# Shaping a nanobody against an HPt domain

A phenylalanine near the N-terminus of the target stands out from its binding site, where side chains from all three complementarity-determining regions (CDRs) of the starting nanobody converge on its ring. The target is an HPt domain-containing protein from unclassified Ignavibacteriota, and the sequence used here may be just one domain of it. All structures and outcomes below are computational predictions, untested by experiment.

Target sequence: MQLPNDPFVLELLPEFIEDWIVKLNTEYIEFKAKKDLESMYRLAHTMKGSSYQFGFADLGDIGVEMMAQVKSDDWDGLEQNKEKFRIRLLEIQDFLSQNS

Starting nanobody (VHH): QVQLVETGGGLVQPGGSLRLSCAASGFTFSKYIAGWARQVPGKGLEWVSYITRGGNAYYQDSVKGRFTISRDNAKSTVYLQMNSLKPEDTAVYYCATMGLDKDYGSLDRSWGQGTQVTVSS

Co-folded model of the target and the binder:
């Protein structure tokens, strides 16, 4: 598992993970239920930017894919990518708990 | 508007002491990690010390035992007490804060303008 080198970023990583798990269980679900494409696009955009900031290109790339899926009204693809993002967050979280 | 303002730098003899302060404004300081980095002439920026939101302090090996970081959330201020100063501590010292923004998904990092510390006979 490759973690960011910046000690400030590392210190914030557990909160980043927890905050995103919450967003996926709250905001994502709401926007999907309402078919709120504008809000879903903003969520995916934040996912992309914040994941790259934390040094997780794979997570950021999922956000990019989700932005395209919002534009194409692809709710099934969005759900698949949301689950990939959540699984990856849980993997990082588990790694941190074993190595802290 | 977010601001970090450092004070307390100056000229000091080897073995002397200085206390740096960094006053923060424009954000909820208590939600942020705070710390100090320094720019040594002719070298890159290196971190010196940081203090977590819960008050746990961390130090670069070269300053352990000589420098003490602390924070006063009521005053939105982080301090660096520098004792037993050496010529190699000469640098511009920058205050930094980092946290998650109000969206809880993005890094929010700020830097001060810096304060000069010169350790010389």
């Amino acid at each position: 598992m490759q973690l960011p080198n910046d000690p400030f970023v590392l210190e914030l990583l557990p909160e980043f993970i927890e905050d995103w798990i919450v967003k996926l269980n709250t905001e994502y679900i709401e926007f999907k239920a309402k078919k709120d494409l504008e809000s879903m696009y903003r969520l995916a955009h934040t996912m992309k930017g914040s994941s790259y900031q934390f040094g997780f290109a794979d997570l950021g790339d999922i956000g990019v894919e989700m932005m395209a899926q919002v534009k194409s009204d692809d709710w099934d693809g969005l759900e698949q990518n949301k689950e990939k993002f959540r699984i990856r967050l849980l993997e990082i979280q588990d790694f941190l708990s074993q190595n802290s | 508007q977010v601001q970090l303002v450092e004070t307390g730098g100056g000229l000091v003899q080897p073995g002397g002491s200085l206390r740096l302060s960094c006053a923060a404004s424009g954000f909820t300081f208590s939600k942020y990690i705070a710390g100090w980095a320094r720019q040594v002439p002719g070298k890159g920026l290196e971190w010196v010390s940081y203090i977590t939101r819960g008050g746990n302090a961390y130090y670069q090996d070269s300053v352990k035992g000589r420098f003490t970081i602390s924070r006063d959330n009521a005053k939105s201020t982080v301090y660096l007490q520098m004792n037993s100063l050496k010529p190699e501590d000469t640098a511009v010292y920058y205050c930094a804060t980092m946290g998650l923004d109000k969206d809880y998904g993005s890094l929010d990092r700020s830097w001060g303008q810096g304060t000069q510390v010169t350790v010389s006979s």

Residues are numbered sequentially along each chain, without an antibody numbering scheme. The site is mostly helical. Binder Ile33, Tyr50 and Met98 surround target Phe8, while CDR3 extends to target Lys23, Ser50, Gln53 and Phe54. Salt bridges join binder Arg53 to target Glu15 and binder Arg109 to target Asp6.

Every change is made in the binder. Each variant is compared with the parent sequence, meaning the best design up to that point.

## 1. Tyr104→Asn

Tyr104→Asn, in CDR3, ranks about level with the parent sequence, which is kept. The tyrosine only grazes target Lys23, and the smaller asparagine brushes target Thr46 and Ser50 instead. Neither engages the target firmly, which probably explains why the ring can go at no clear cost.

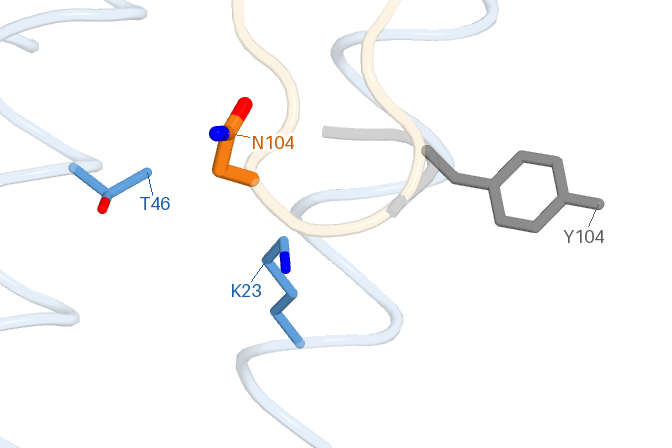
Tyr104→Asn near target Lys23 and Thr46, with the old binder overlaid on the new pose, the old side chain in gray, the new one in orange and target residues in blue. Each close-up shows one of several predicted models, with close polar atoms joined by dashes; the text follows the consensus of the predictions, so the two can differ.

## 2. Gly35→Val

In CDR1, Gly35→Val is predicted to be tolerated, without displacing the parent sequence. Valine turns a marginal contact with target Phe8 into real packing, and binder Trp47 also settles against that ring. However, binder Met98 loses its contacts with target Val9 and Leu12, so the hydrophobic gains and losses may cancel.

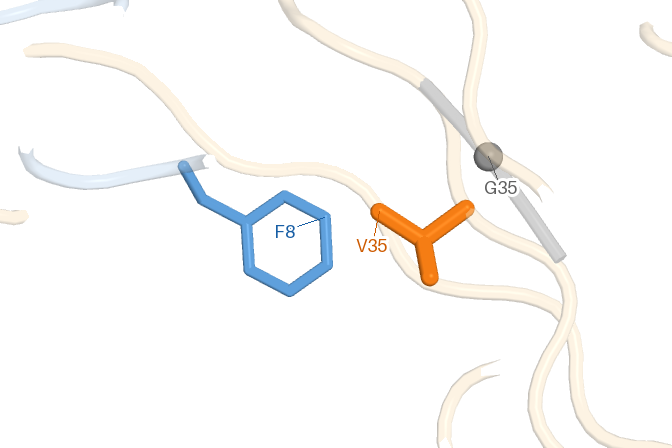
Gly35→Val beside target Phe8.

## 3. Tyr104→Phe

Tyr104→Phe leaves the ranking essentially unchanged and is not adopted. The change keeps the CDR3 ring but removes its hydroxyl, exchanging a glancing contact with target Lys23 for one with target Thr46. The hydroxyl appears to contribute little here.

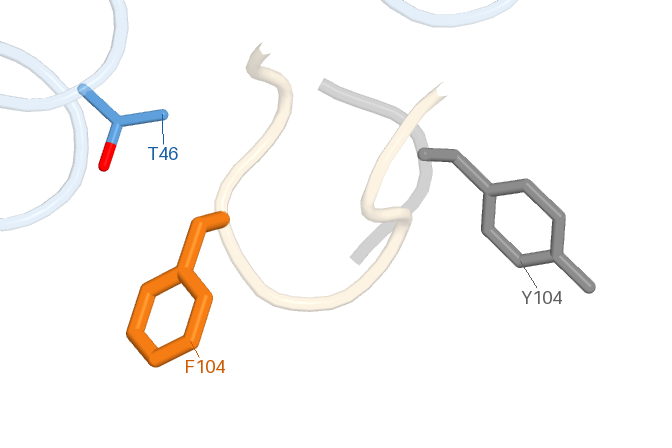
Tyr104→Phe near target Thr46, with the old binder overlaid on the new pose.

## 4. Leu100→Tyr

The CDR3 variant Leu100→Tyr ranks far better and becomes the parent sequence. Leucine rests against target Glu15 and Phe54. Tyrosine keeps these contacts, extends to target Phe16 and Asp19, and forms hydrogen bonds with target Asp19 and Trp20. Elsewhere, binder Trp47 meets target Phe8, and binder Lys102 gains a backbone hydrogen bond with target Lys23.

This part of the target mixes aromatic surface with polar groups. Tyrosine plausibly suits it because its ring can cover the former while its hydroxyl reaches the latter.

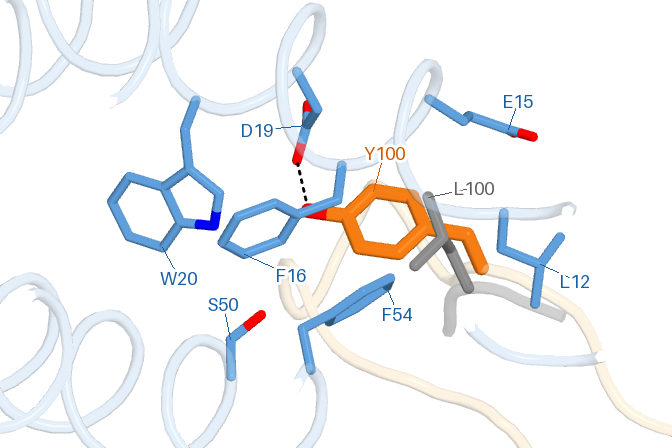
Leu100→Tyr among target Leu12, Glu15, Phe16, Asp19, Trp20, Ser50 and Phe54.

## 5. Tyr100→Arg

Tyr100→Arg is predicted to be damaging, so tyrosine stays. Arginine forms salt bridges with target Glu15 and Asp19 and lies against target Leu12 and Phe54, but gives up the contact with target Phe16 and the hydrogen bond to Trp20. Binder Lys102 loses its hold on target Asp19 and Lys23, and the backbone hydrogen bond between binder Gly105 and target Ser50 disappears. Complementary charge apparently cannot make up for the ring and the support it may give to the rest of CDR3.

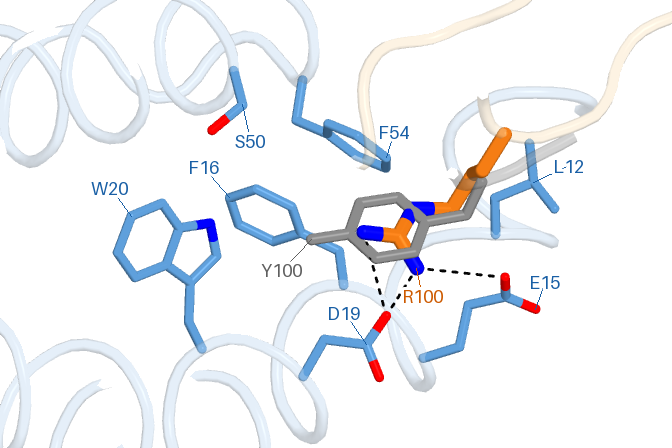
Tyr100→Arg among target Leu12, Glu15, Phe16, Asp19, Trp20, Ser50 and Phe54.

## 6. Tyr50→Trp

With Tyr50→Trp in CDR2, the design ranks much as before, and the parent sequence stands. Both side chains lie against target Pro7 and Phe8. Aromatic faces pair well with proline and phenylalanine rings, and the larger indole finds no additional partner.

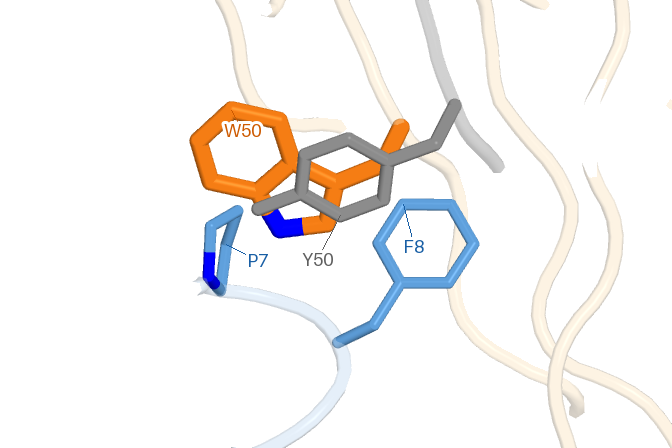
Tyr50→Trp against target Pro7 and Phe8.

## 7. Tyr58→His/Tyr104→Thr

Tyr58→His/Tyr104→Thr, in CDR2 and CDR3 respectively, is predicted to be advantageous, and both changes are carried forward. Tyr58 has no consistent contact with the target, whereas histidine just reaches target Glu11. Position 104 grazes target Thr46 before and after. Binder Leu107 gains packing against target Val9, which hints at a small adjustment of CDR3. The light contacts of the new residues explain little, and the benefit cannot be assigned to either change alone.

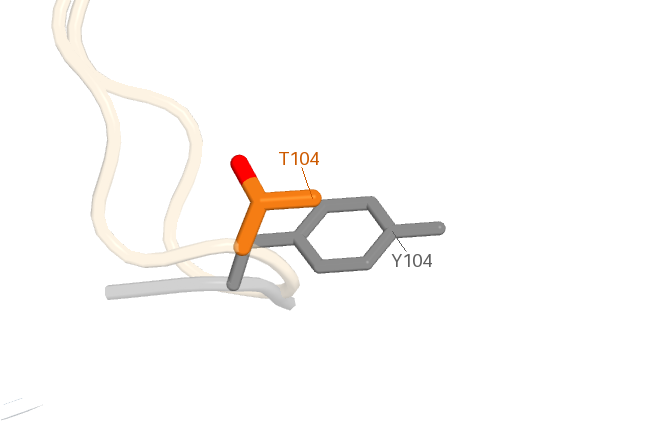
Tyr104→Thr, with no target residue close enough to be drawn.

## 8. Ser106→Met

Ser106→Met, in CDR3, ranks worse and is discarded. Serine makes only faint contact with target Gln53, while methionine spreads across target Gly49, Ser50 and Gln53. The added contact does not account for the decline. One possibility is that a long, flexible, nonpolar side chain gains too little on this rather polar surface to offset the cost of ordering it.

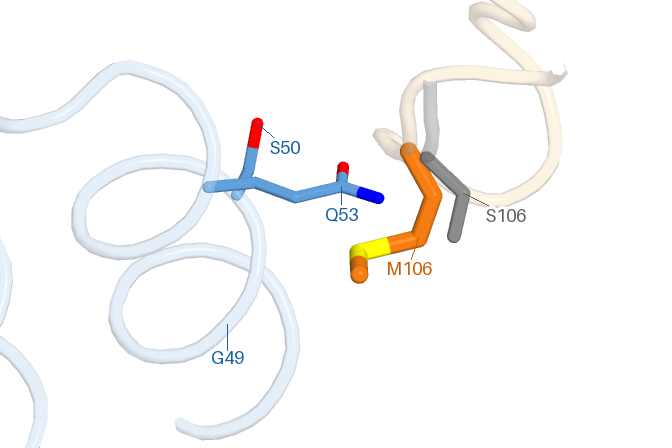
Ser106→Met beside target Gly49, Ser50 and Gln53.

## 9. Thr97→Ala/Leu107→Phe

The double CDR3 variant Thr97→Ala/Leu107→Phe is predicted to be severely damaging, and neither change is kept. Alanine loses the slight contact that threonine makes with target Phe8, and neighboring binder Ala96 also comes away from that ring. Phenylalanine at 107 meets target Val9, Gln53 and Phe54 as leucine does, but the backbone hydrogen bond with Gln53 is lost. The bulkier ring may displace the loop, or removing threonine may unsettle its base; this variant cannot separate the two.

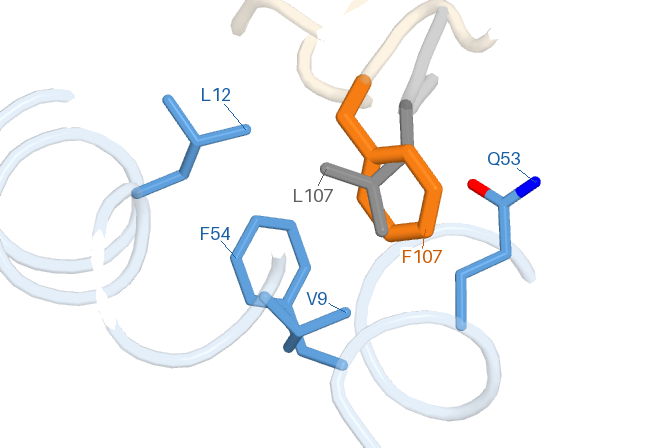
Leu107→Phe among target Val9, Leu12, Gln53 and Phe54.

## 10. Met98→Ala

Met98→Ala, also in CDR3, is predicted to be tolerated but brings no advantage, so methionine remains. Methionine spans target Phe8, Val9 and Leu12, whereas alanine reaches only Phe8. Binder Thr52 also loses target Glu11, and binder Leu107 loses target Val9.

In return, target Trp20 gains hydrogen bonds with binder Tyr100, a link that has lapsed in the parent sequence, and with the backbone of binder Gly105. The loop seems able to trade hydrophobic packing for polar contacts.

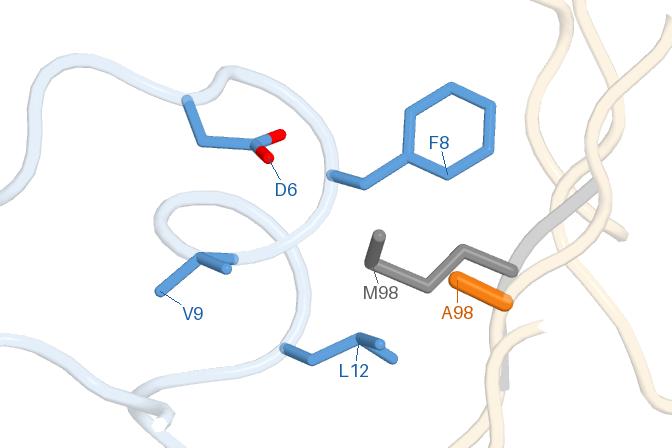
Met98→Ala near target Asp6, Phe8, Val9 and Leu12.

## 11. Thr104→Val

Thr104→Val ranks worse, leaving threonine in place. The two residues are similar in shape and both only skim target Thr46, so the contacts offer no explanation. The threonine hydroxyl may favor solvation or the local shape of CDR3. That would be no general need for polarity, since phenylalanine can replace tyrosine here in an earlier parent sequence.

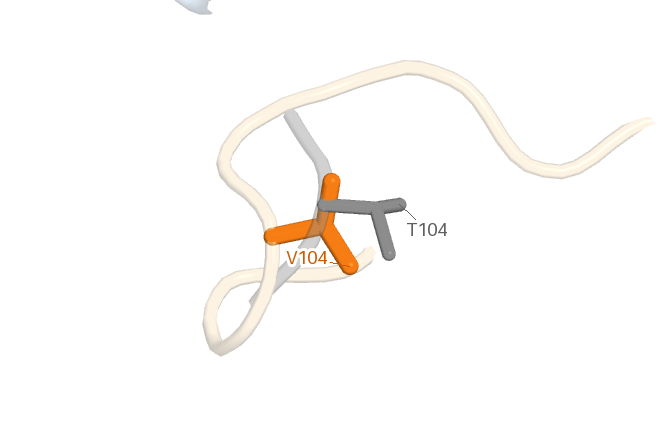
Thr104→Val, with no target residue near enough to be shown.

## 12. Arg109→Gln

Near the end of CDR3, Arg109→Gln is predicted to be damaging and is not retained. Arginine forms a salt bridge with target Asp6, while the shorter, neutral glutamine makes no lasting contact. Binder Trp47 picks up a hydrogen bond to Asp6, but binder Ala96 loses target Phe8. The new bond seemingly does not repay the loss of the charge pair and the packing.

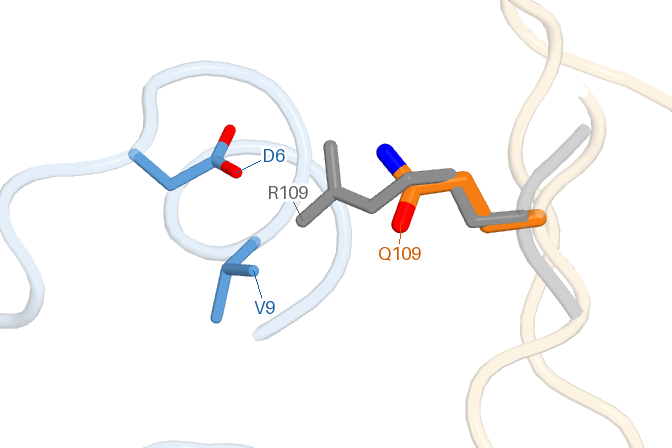
Arg109→Gln near target Asp6 and Val9.

## 13. Gly99→Lys

Gly99→Lys, in CDR3, ranks better and joins the parent sequence. Lysine, like glycine, has only marginal contact with target Leu12. The new interaction lies elsewhere, in a hydrogen bond from framework Trp47 to target Asp6. The benefit is therefore probably indirect. Replacing glycine may stiffen the loop, or a positive charge may suit the acidic target surface, although lysine forms no salt bridge with it.

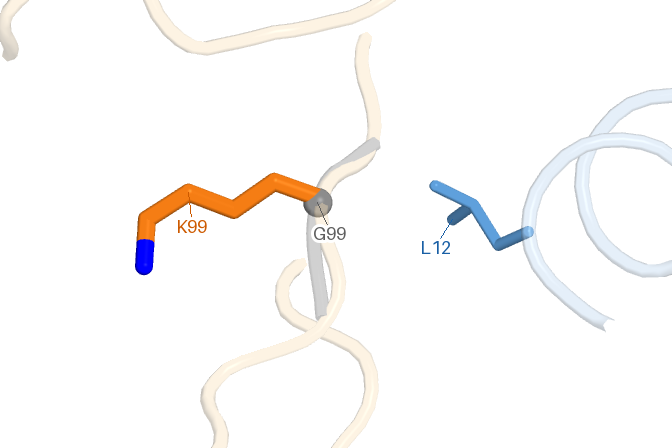
Gly99→Lys beside target Leu12.

## 14. Tyr100→Leu

The reversion Tyr100→Leu ranks far worse, and the parent sequence keeps its tyrosine. Leucine still contacts target Glu15, Phe16 and Phe54, but loses both the packing and the hydrogen bond with target Asp19. Hydrophobic contact alone appears insufficient, which points to the value of reaching Asp19 with a polar tip on a rigid ring.

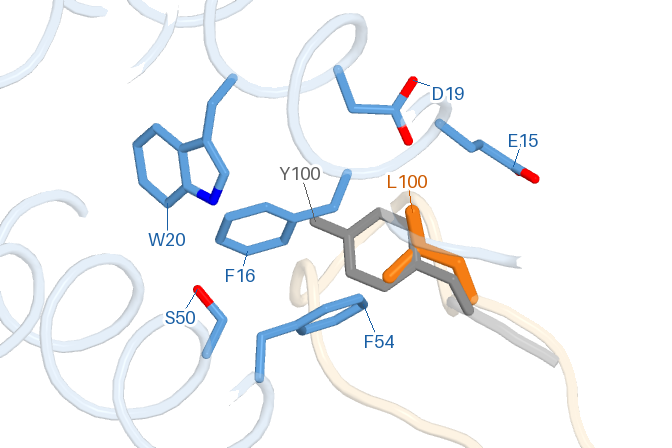
Tyr100→Leu among target Glu15, Phe16, Asp19, Trp20, Ser50 and Phe54.

## 15. Ile33→Leu

Ile33→Leu, in CDR1, is predicted to be tolerated, with no gain that would replace the parent sequence. Both isomers nestle against target Phe8, Glu11 and Leu12. This patch seems to accept an aliphatic side chain of this size with either branching pattern.

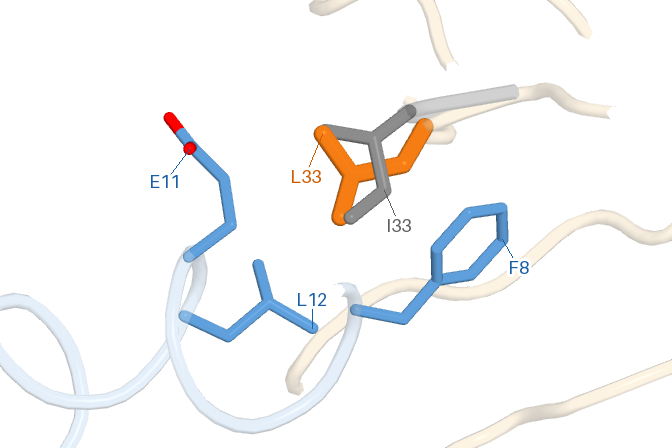
Ile33→Leu against target Phe8, Glu11 and Leu12.

## 16. Tyr100→Arg

Tyr100→Arg, now made in a parent sequence containing His58, Lys99 and Thr104, ranks far worse and is set aside. Arginine contacts target Glu15, Phe16, Asp19 and Phe54, just as tyrosine does, and forms salt bridges with both acids. Yet binder Lys102 again loses target Asp19 and Lys23, and binder Leu107 loses target Val9. Reaching the same partners is evidently not enough, perhaps because flexible arginine holds the surrounding loop less well than tyrosine.

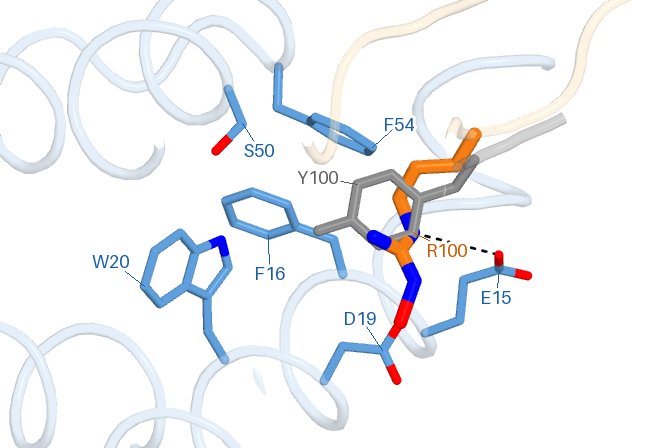
Tyr100→Arg among target Glu15, Phe16, Asp19, Trp20, Ser50 and Phe54.

## The resulting design

The best design overall is variant 13, which carries Tyr58→His/Gly99→Lys/Leu100→Tyr/Tyr104→Thr. It ranks far better than the starting nanobody, and its interface is predicted with confidence.

Final sequence: QVQLVETGGGLVQPGGSLRLSCAASGFTFSKYIAGWARQVPGKGLEWVSYITRGGNAHYQDSVKGRFTISRDNAKSTVYLQMNSLKPEDTAVYYCATMKYDKDTGSLDRSWGQGTQVTVSS

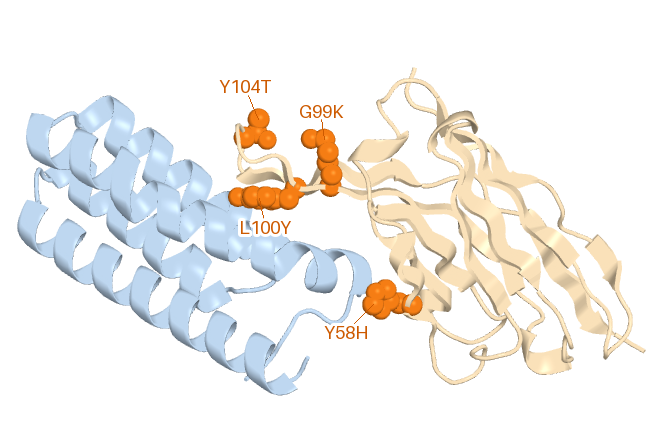
The final complex, with the target in pale blue, the binder in pale orange and side chains that differ from the start as orange spheres.

## What this target wants from a binder

The predictions favor tyrosine at binder position 100 above all. It lies against target Glu15, Phe16 and Phe54 and hydrogen-bonds to Asp19, a role that neither leucine nor arginine fills as well.

Around target Phe8, the models favor a nonpolar cluster of binder Ile33, Trp47, Tyr50, Ala96 and Met98. There is some latitude here, as leucine at 33, tryptophan at 50 and alanine at 98 are each tolerated. Binder Leu107 covers target Val9, Gln53 and Phe54, and backbone hydrogen bonds link binder Lys102, Gly105 and Leu107 to target Lys23, Ser50 and Gln53, respectively.

The target's acidic residues take polar partners: Asp6 pairs with binder Trp47, Glu11 with Tyr50, and Glu15 with Arg53. Arginine is preferred to glutamine at binder position 109, although its salt bridge is not among the final model's contacts. Lys99 and the His58/Thr104 pair are also favored despite little direct contact.

The predictions argue against methionine at 106, valine in place of Thr104, and the combination of Ala97 with Phe107. More broadly, they discourage adding bulk or salt bridges at the expense of the backbone hydrogen bonds that hold CDR3 against the target.